# Designing a nanobody against an Actinomycetes Zn-ribbon-like protein

Our target is a conserved Actinomycetes protein containing a Zn-ribbon-like motif.

Target sequence: MGEADLAELLAFIPRWLAVVDAETPRQRAAELNELLTMSSSHPRLTDHADGGWHIHYRDDDLGLAGVVRAVVSVGTALHLTGRGMDRLSRCALAECGRAYGDFTRAGRQRYCSHACANRDAVRRFRARRAERSG

Starting nanobody: QVQLQESGGGLVQAGGSLRLSCAASAADGVISILGWYRQAPGKERAAAAAAHRNGTTYAADSVKGRFTISRDNAKNTVYLQMNSLKPEDTAVYYCAAFQFGPGFQFYWGQGTQVTVSS

Folding the sequences together gives this model.
């Protein structure tokens, strides 16, 4: 991985998190469409490679960042269109906050993992006990 | 899962220096990239500098020549030496870790405030 590849990956992450943090499906789709455009090439004419005009399809040698951007952007789009536009969120445990996709049948997942769900449940239980034992 | 611990922020006069450090711990897997994002008031979080475990580094154009990033792979720790600080460097600096493995994992630290006064 070279410096340019690293720079591209680092710039992508906040943009993908904007998709995660979008407030409405329309906003989420707009953010994701921007990423999909950035992650793909289209046919174009160029004369810079060898002094003649030729058609250029897309970058033939994707670096690691290019592969990650394409896989993540397209994968996110496939998940949301297949399962629902609301199936991408942040973990409800405040100290975690990790982004996750909801693959459950009911679509009601609130935590990125069972461990986070259990940790939050224990915390709520202890808070209720503290209130009653005062 | 990855835990990130940042240190080294604070208040400094313009022209001064600070050194940030971030120690990462991972239960499994290798942390491919460690680095720093920063978020100034009213701005979006943006990469300031980062280091890949293979030795490749990045620094944003706005900090090149002033900020130097270094990484100790044995300690999973990244350091950001910030010299010739300017008021526009005032931001919350977030350590960030990027882990390749089964899937793709990205982690933020809680952030450390850097304030540069004129």
């Amino acid at each position: 991985m070279g410096e340019a590849d690293l720079a591209e990956l680092l710039a992508f992450i906040p943009r993908w998190l904007a998709v995660v943090d979008a407030e409405t499906p329309r906003q989420r789709a707009a953010e994701l469409n921007e990423l999909l455009t950035m992650s793909s090439s289209h046919p174009r004419l160029t004369d810079h490679a060898d002094g003649g005009w030729h058609i250029h399809y897309r970058d033939d040698d994707l670096g690691l960042a290019g592969v990650v951007r394409a896989v993540v952007s397209v994968g996110t789009a496939l998940h949301l269109t297949g399962r629902g536009m609301d199936r991408l969120s942040r973990c409800a445990l405040a100290e975690c906050g990790r982004a996750y996709g909801d693959f459950t049948r009911a679509g009601r997942q609130r935590y990125c993992s069972h461990a986070c769900a259990n940790r939050d449940a224990v915390r709520r239980f202890r808070a209720r006990r503290a209130e009653r034992s005062g | 899962q990855v835990q990130l611990q940042e240190s080294g922020g604070g208040l400094v006069q313009a022209g001064g220096s600070l050194r940030l450090s971030c120690a990462a711990s991972a239960a499994d897997g290798v942390i491919s990239i460690l680095g720093w994002y920063r978020q100034a008031p009213g701005k979006e979080r943006a990469a300031a500098a980062a280091a890949h475990r293979n030795g490749t580094t990045y620094a944003a154009d706005s900090v090149k020549g002033r900020f130097t990033i270094s990484r100790d792979n044995a300690k999973n720790t990244v350091y950001l030496q910030m010299n010739s600080l300017k008021p526009e460097d005032t931001a919350v600096y977030y350590c960030a870790a990027f882990q390749f493995g089964p899937g793709f994992q990205f982690y933020w630290g809680q952030g450390t405030q850097v304030t540069v006064s004129s």

Every structure and outcome here is a computed prediction, and none has been tested at the bench.

## Design 1

We begin with three substitutions in the binder: N54→D and Y58→V in CDR2, and F104→L in CDR3. N54 only grazes target M1, Y58 lies across helical target residues E3, L6, A7 and L10, and F104 touches target I13, V68 and V72.

Predicted affinity decreases, so we keep the starting design. The variant has no reliable modelled pose, and this comparison cannot tell us which substitution is responsible.

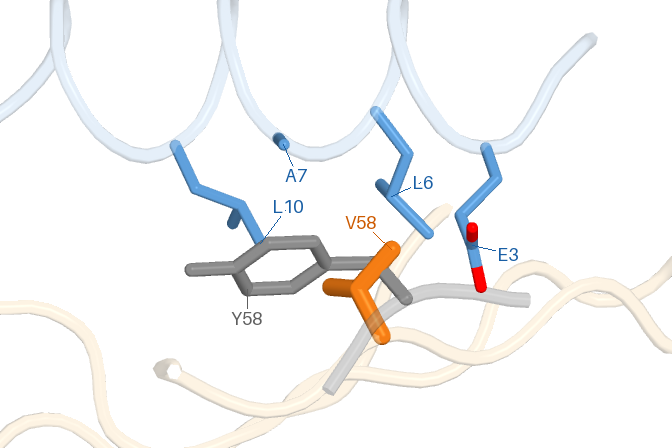
Binder Y58→V beside target E3, L6, A7 and L10, with the old side chain gray, the new one orange and target residues blue. The close-ups each come from a single predicted structure, whose polar contacts are dashed; the text goes by what most predictions agree on, which may be fewer bonds.

## Design 2

Now take T56→N alone. In the binder's CDR2, T56 hydrogen-bonds to the backbone of target M1 and rests against G2 and E3.

This design is predicted to bind more weakly, and its placement is uncertain. Asparagine can also form hydrogen bonds, so polarity alone seems insufficient. Threonine's compact, branched shape may be what suits the end of the target chain.

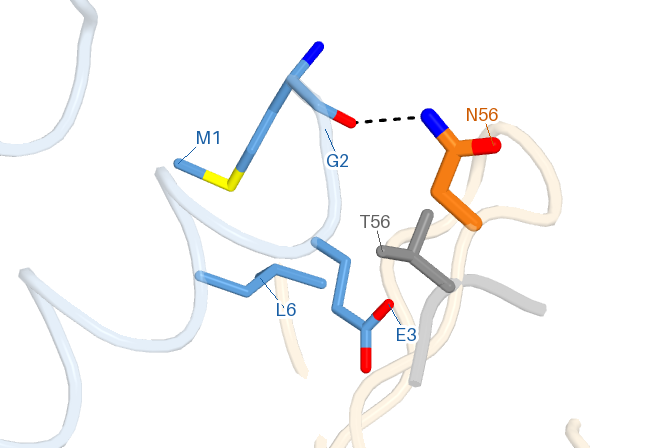
Binder T56→N near target M1, G2, E3 and L6.

## Design 3

Let's look at Y58→V by itself, replacing the binder ring that covers target E3, L6, A7 and L10.

It ranks lower than the start, with no dependable pose to inspect. Valine probably covers less of a helix that the starting binder leans on. Since this substitution is enough to lower the ranking, design 1 tells us little about its two companions.

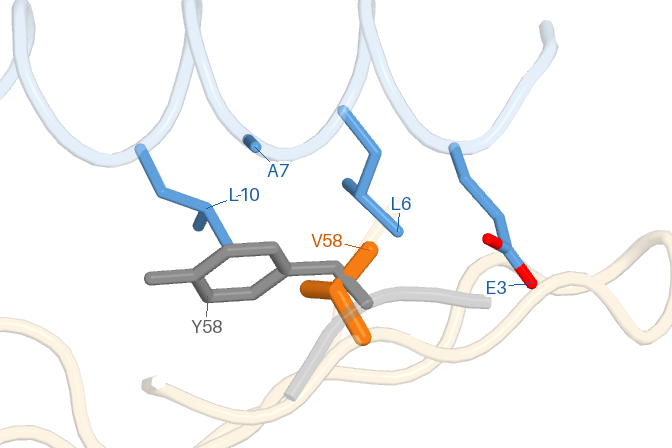
Binder Y58→V with target E3, L6, A7 and L10.

## Design 4

What about Y58→L? The binder's tyrosine, against those same target residues, now gives way to a longer aliphatic side chain than valine.

Predicted affinity falls sharply, and the complex cannot be modelled with confidence. Hydrophobic bulk apparently does not stand in for tyrosine here, perhaps because a forked side chain fits the helix surface less well than a flat ring.

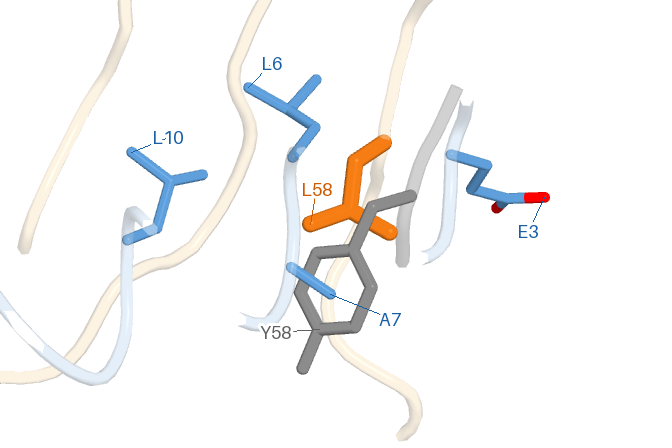
Binder Y58→L with target E3, L6, A7 and L10.

## Design 5

Still working from the start, we try T56→V. The binder's threonine touches target G2 and E3 and bonds to the M1 backbone; valine has a methyl in place of its hydroxyl.

Predicted affinity is essentially unchanged, and the substitution is not adopted. Valine keeps the G2 and E3 contacts, while the hydrogen bond disappears, as does a salt bridge from binder K64 to target E3. This suggests that shape matters more here than the hydrogen bond.

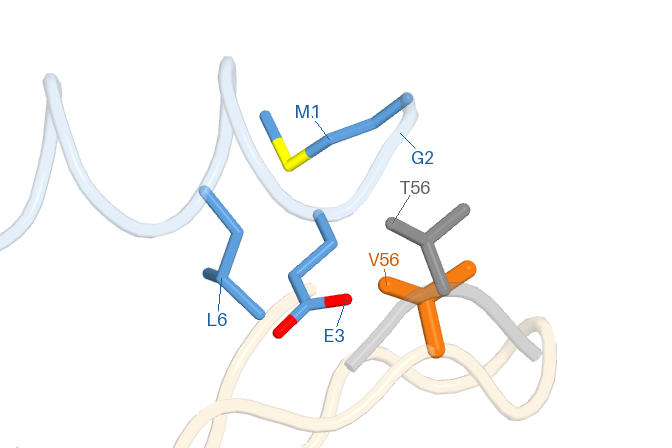
Binder T56→V near target M1, G2, E3 and L6.

## Design 6

T56→Q puts a longer, flexible amide where the binder's threonine meets target M1, G2 and E3.

The substitution is expected to hurt, and it yields no trustworthy pose. Put the variants side by side: both amides rank lower, while valine holds level. The likely preference is for a small side chain branched at its beta carbon.

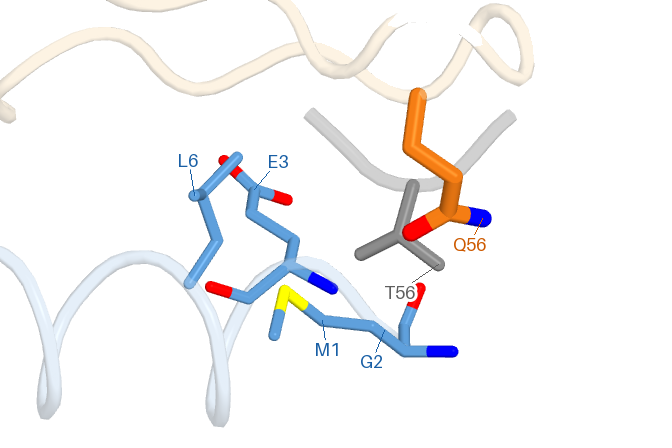
Binder T56→Q near target M1, G2, E3 and L6.

## Design 7

Next we combine N54→F, T56→N and F104→K in the binder. N54 and T56 sit by the target's first residues, while F104 contacts target I13, V68 and V72.

This design ranks far lower than the start, and its contacts cannot be assigned reliably. T56→N is already unfavorable alone, and a charged lysine among hydrophobic residues could add a penalty, but we cannot separate that from N54→F.

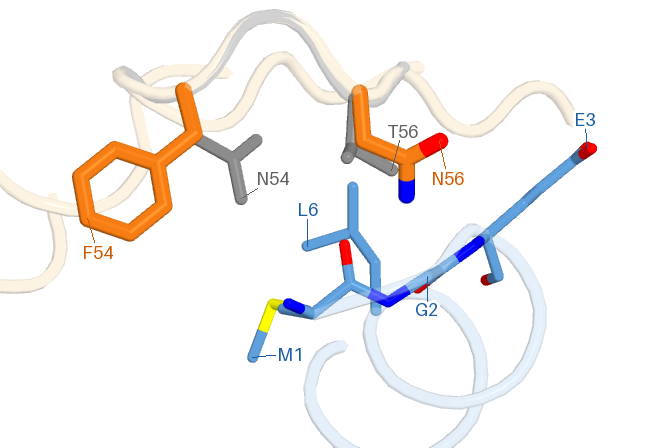
Binder T56→N and N54→F near target M1, G2, E3 and L6, with the variant laid onto the earlier design's pose.

## Design 8

Here all three substitutions fall in the binder's CDR3: P102→L, G103→F and F106→D. Neither P102 nor G103 has a steady partner, while F106 lies against target I13 and L17.

Predicted affinity increases, making this the best design so far. Binder L102 meets the target's F103, and the binder's own new F103 reaches target W16, L88, G101 and F103. Binder D106 stays against L17 and forms a salt bridge with target R90.

Elsewhere, binder F104 gains target W16, while binder F98 loses target L9. Added hydrophobic burial and a complementary charge plausibly explain the gain, though the credit belongs to the set.

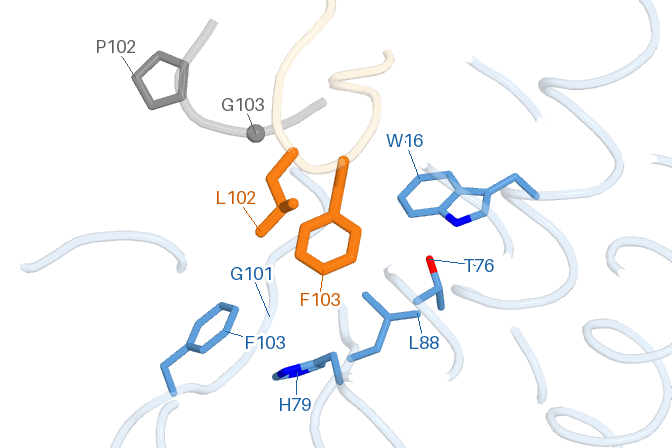
Binder G103→F and P102→L among target W16, T76, H79, L88, G101 and F103, with the old binder laid onto the new pose.

## Design 9

We carry that loop forward and make F104→V. At this point the binder's F104 rests on target I13 and W16.

The variant is predicted to bind much more tightly and becomes the best design so far. Valine itself retains only W16, but look at the rest of the binder: I33 gains target L9, F100 gains I13, and L102 gains G75. Some contacts go, including binder Y37 with target P14. A smaller side chain may let the remodelled loop settle more snugly against the target.

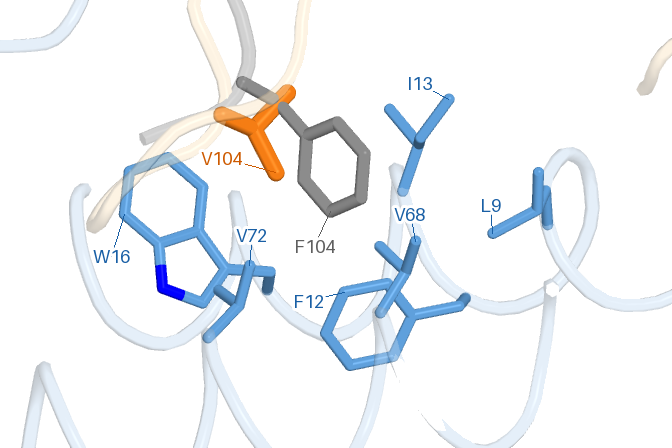
Binder F104→V among target L9, F12, I13, W16, V68 and V72.

## Design 10

With V104 in place, we turn to L34→M in the binder's CDR1. L34 makes no lasting contact with the target.

The ranking stays about the same, so leucine remains. Methionine finds no partner either, as we might expect when one hydrophobic residue replaces another outside the contact surface.

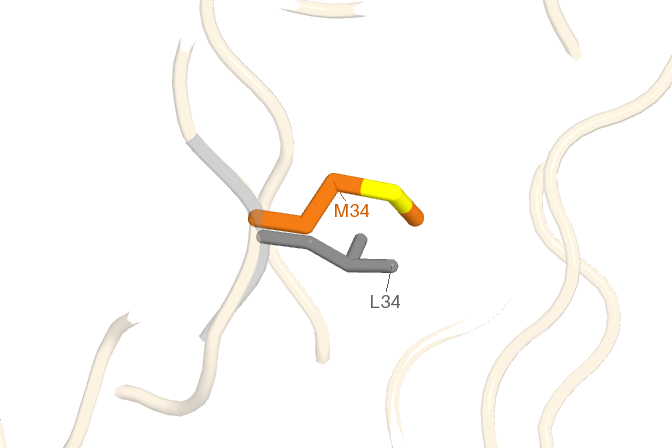
Binder L34→M, with no target residue close enough to be drawn.

## Design 11

G29→F adds a large ring to the binder's CDR1, replacing a flexible glycine that has no steady target contact.

Predicted binding hardly moves, and we keep the previous sequence. The ring does not engage the target, so the position probably has room for it but offers nothing to bury it against.

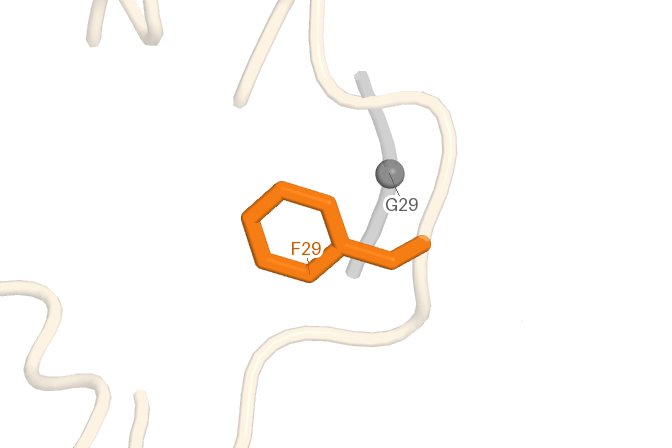
Binder G29→F, with no target residue within drawing range.

## Design 12

This time each binder loop changes: V30→I, N54→D and Q105→G. V30 and Q105 have no consistent partners, and N54 just brushes target M1.

The combination is predicted to impair binding, and we set it aside. I30 stays out of contact, D54 still brushes M1, and G105 grazes target R98. However, the pose shifts: binder Q99 and F103 pick up R98, while binder I33, F100 and L102 lose target L9, V68 and G75, respectively. That lost packing may be the cost, though we cannot pin it on one substitution.

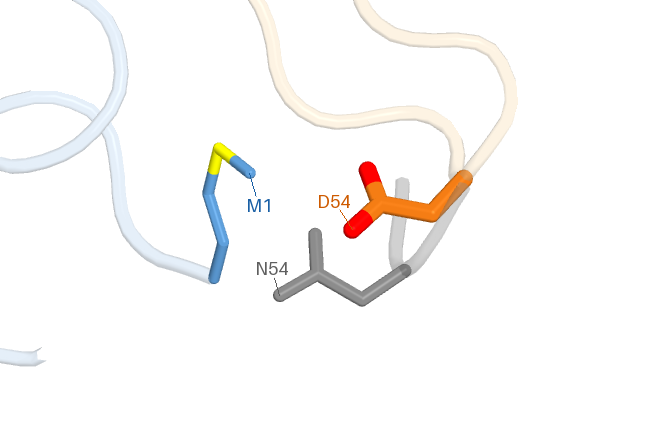
Binder N54→D beside target M1.

## Design 13

Now consider Y58→S, F98→N and Y107→H in the binder. Y58 covers target E3, L6, A7 and L10, F98 touches target I13, and Y107 leans on target R98.

Predicted affinity is about level, and none is carried forward. S58 keeps E3 and L6, N98 keeps I13, and H107 scarcely reaches R98. Binder D106 loses its salt bridge to R90 and a hydrogen bond to the target A99 backbone.

New contacts may compensate: the backbone of binder A59 bonds to target E3, and binder V104 reaches I13. Notice that tyrosine at 58 is dispensable in this setting.

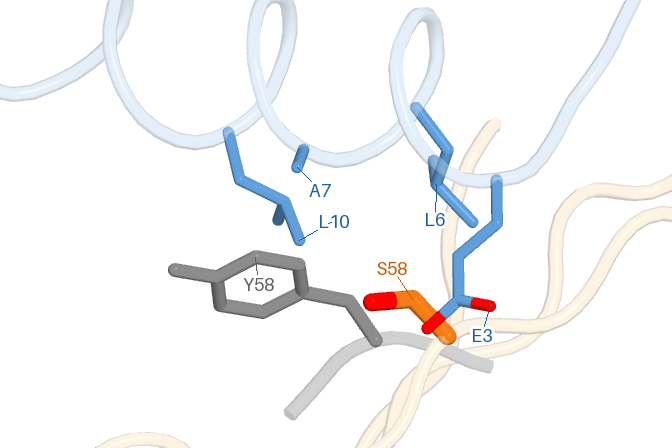
Binder Y58→S with target E3, L6, A7 and L10.

## Design 14

G29→F returns, joined by I31→F in the binder's CDR1 and Q99→N in CDR3. None of the original residues touches the target consistently.

This one ranks higher and becomes the best design so far. The new residues have no steady partners either, so the contacts do not explain the result. An effect on loop shape is possible. Because G29→F alone is neutral, the gain presumably involves at least one of the other two.

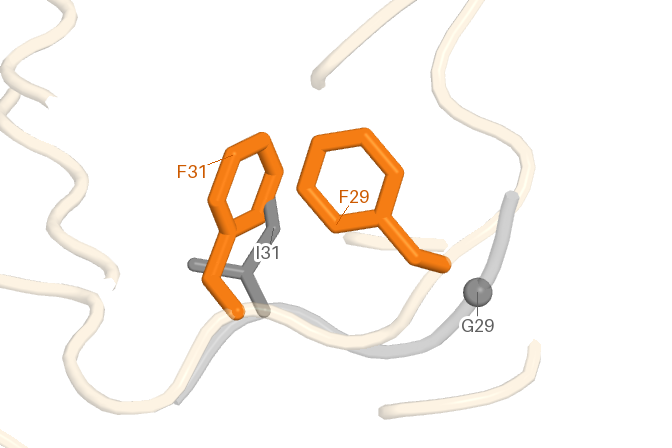
Binder G29→F and I31→F, with no target residue near enough to show.

## Design 15

On that new background we make H52→V, F100→I and D106→W. Binder H52 touches target M1 and L6, and F100 touches target L9, I13 and V68. Binder D106 contacts target L17, pairs with R90 and bonds to the A99 backbone.

Predicted affinity decreases steeply, leaving no credible pose. Tryptophan cannot replace aspartate's charge, and the other two substitutions shrink residues that contact the target. Any of these losses could contribute.

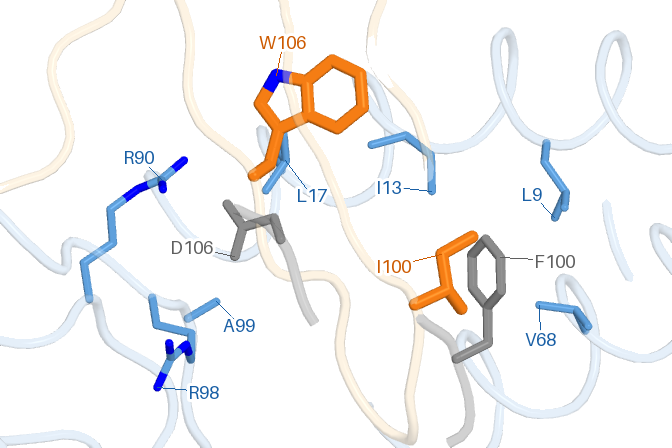
Binder D106→W and F100→I among target L9, I13, L17, V68, R90, R98 and A99.

## Design 16

Again from design 14, we try G101→L, D106→G and Y107→I. Binder G101 skims target V71 and V72, D106 engages target L17, R90 and A99, and Y107 rests on target R98.

The result is predicted to bind far more weakly. L101 finds no stable partner, G106 offers only a backbone hydrogen bond to R90, and I107 grazes that same arginine. Despite some gains elsewhere, binder I33, F100 and L102 lose target L9, V68 and G75. The missing salt bridge and looser packing are plausible causes.

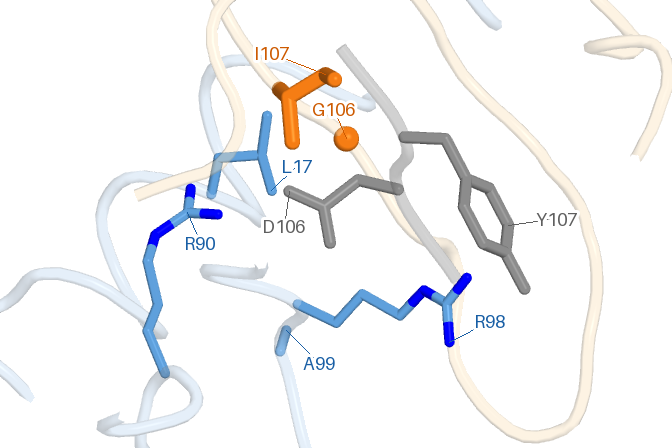
Binder D106→G and Y107→I near target L17, R90, R98 and A99.

## Design 17

Three leucines enter the best design so far: A50→L, N54→L and F100→L. Binder A50 touches target L10, N54 brushes M1, and F100 lies against L9, I13 and V68.

Together they are expected to hurt, and we leave them behind. L50 and L100 keep their predecessors' partners, and L54 just reaches target L64. But binder Y37 loses its packing against target L10, and D106 its bond to A99. Extra bulk near L10 may displace neighbors, although no substitution is isolated here.

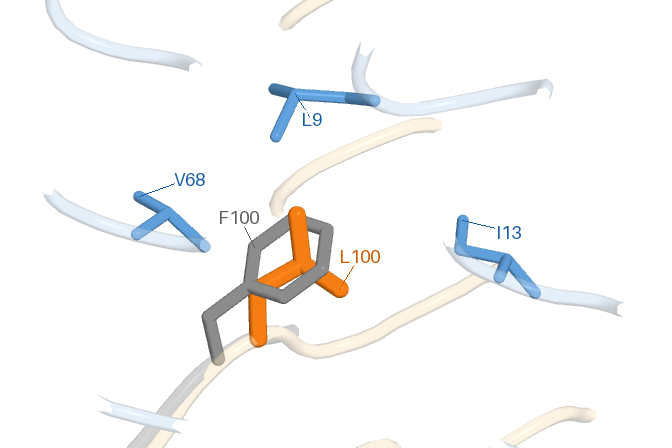
Binder F100→L with target L9, I13 and V68.

## Design 18

We make the single substitution F103→L in design 14. The binder's ring sits among target W16, T76, H79, L88, G101 and F103.

There is no appreciable change in predicted affinity, so phenylalanine stays. Leucine retains target W16, T76 and F103, which suggests that hydrophobic contact with this part of the patch matters more than aromaticity.

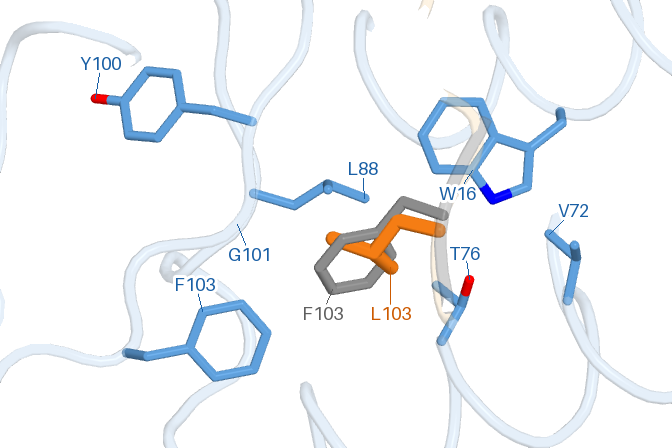
Binder F103→L among target W16, V72, T76, L88, Y100, G101 and F103.

## What this target wants from a binder

The best overall is design 14, which ranks far higher than the start. It carries G29→F, I31→F, Q99→N, P102→L, G103→F, F104→V and F106→D, and its interface is modelled with confidence.

Final nanobody: QVQLQESGGGLVQAGGSLRLSCAASAADFVFSILGWYRQAPGKERAAAAAAHRNGTTYAADSVKGRFTISRDNAKNTVYLQMNSLKPEDTAVYYCAAFNFGLFVQDYWGQGTQVTVSS

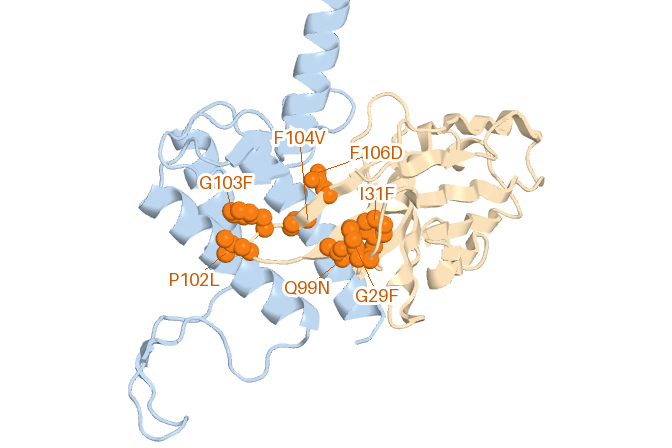
The whole final complex, with the target pale blue, the binder pale orange and side chains that differ from the start as orange spheres.

So what do the predictions favor? First, coverage of the target's N-terminal helix. Binder Y37, A47, A50 and Y58 gather around target L10, while binder I33, H52, F98 and F100 cover L6, L9 and I13. At binder position 56, a small beta-branched residue, threonine or valine, suits the start of that helix.

Second, they favor a hydrophobic CDR3 beside target W16: leucine at 102, phenylalanine or leucine at 103, and a compact valine at 104, the clearest gain from a single substitution. Aspartate at 106 complements target R90, although it is never varied alone and one design holds level without that salt bridge.

Finally, the predictions argue against amides at binder position 56 and valine or leucine at 58, at least in the starting background. Combinations that remove D106, shrink F100, enlarge A50 or put lysine at 104 also rank lower, so treat those substitutions with caution, remembering that their individual effects remain unresolved.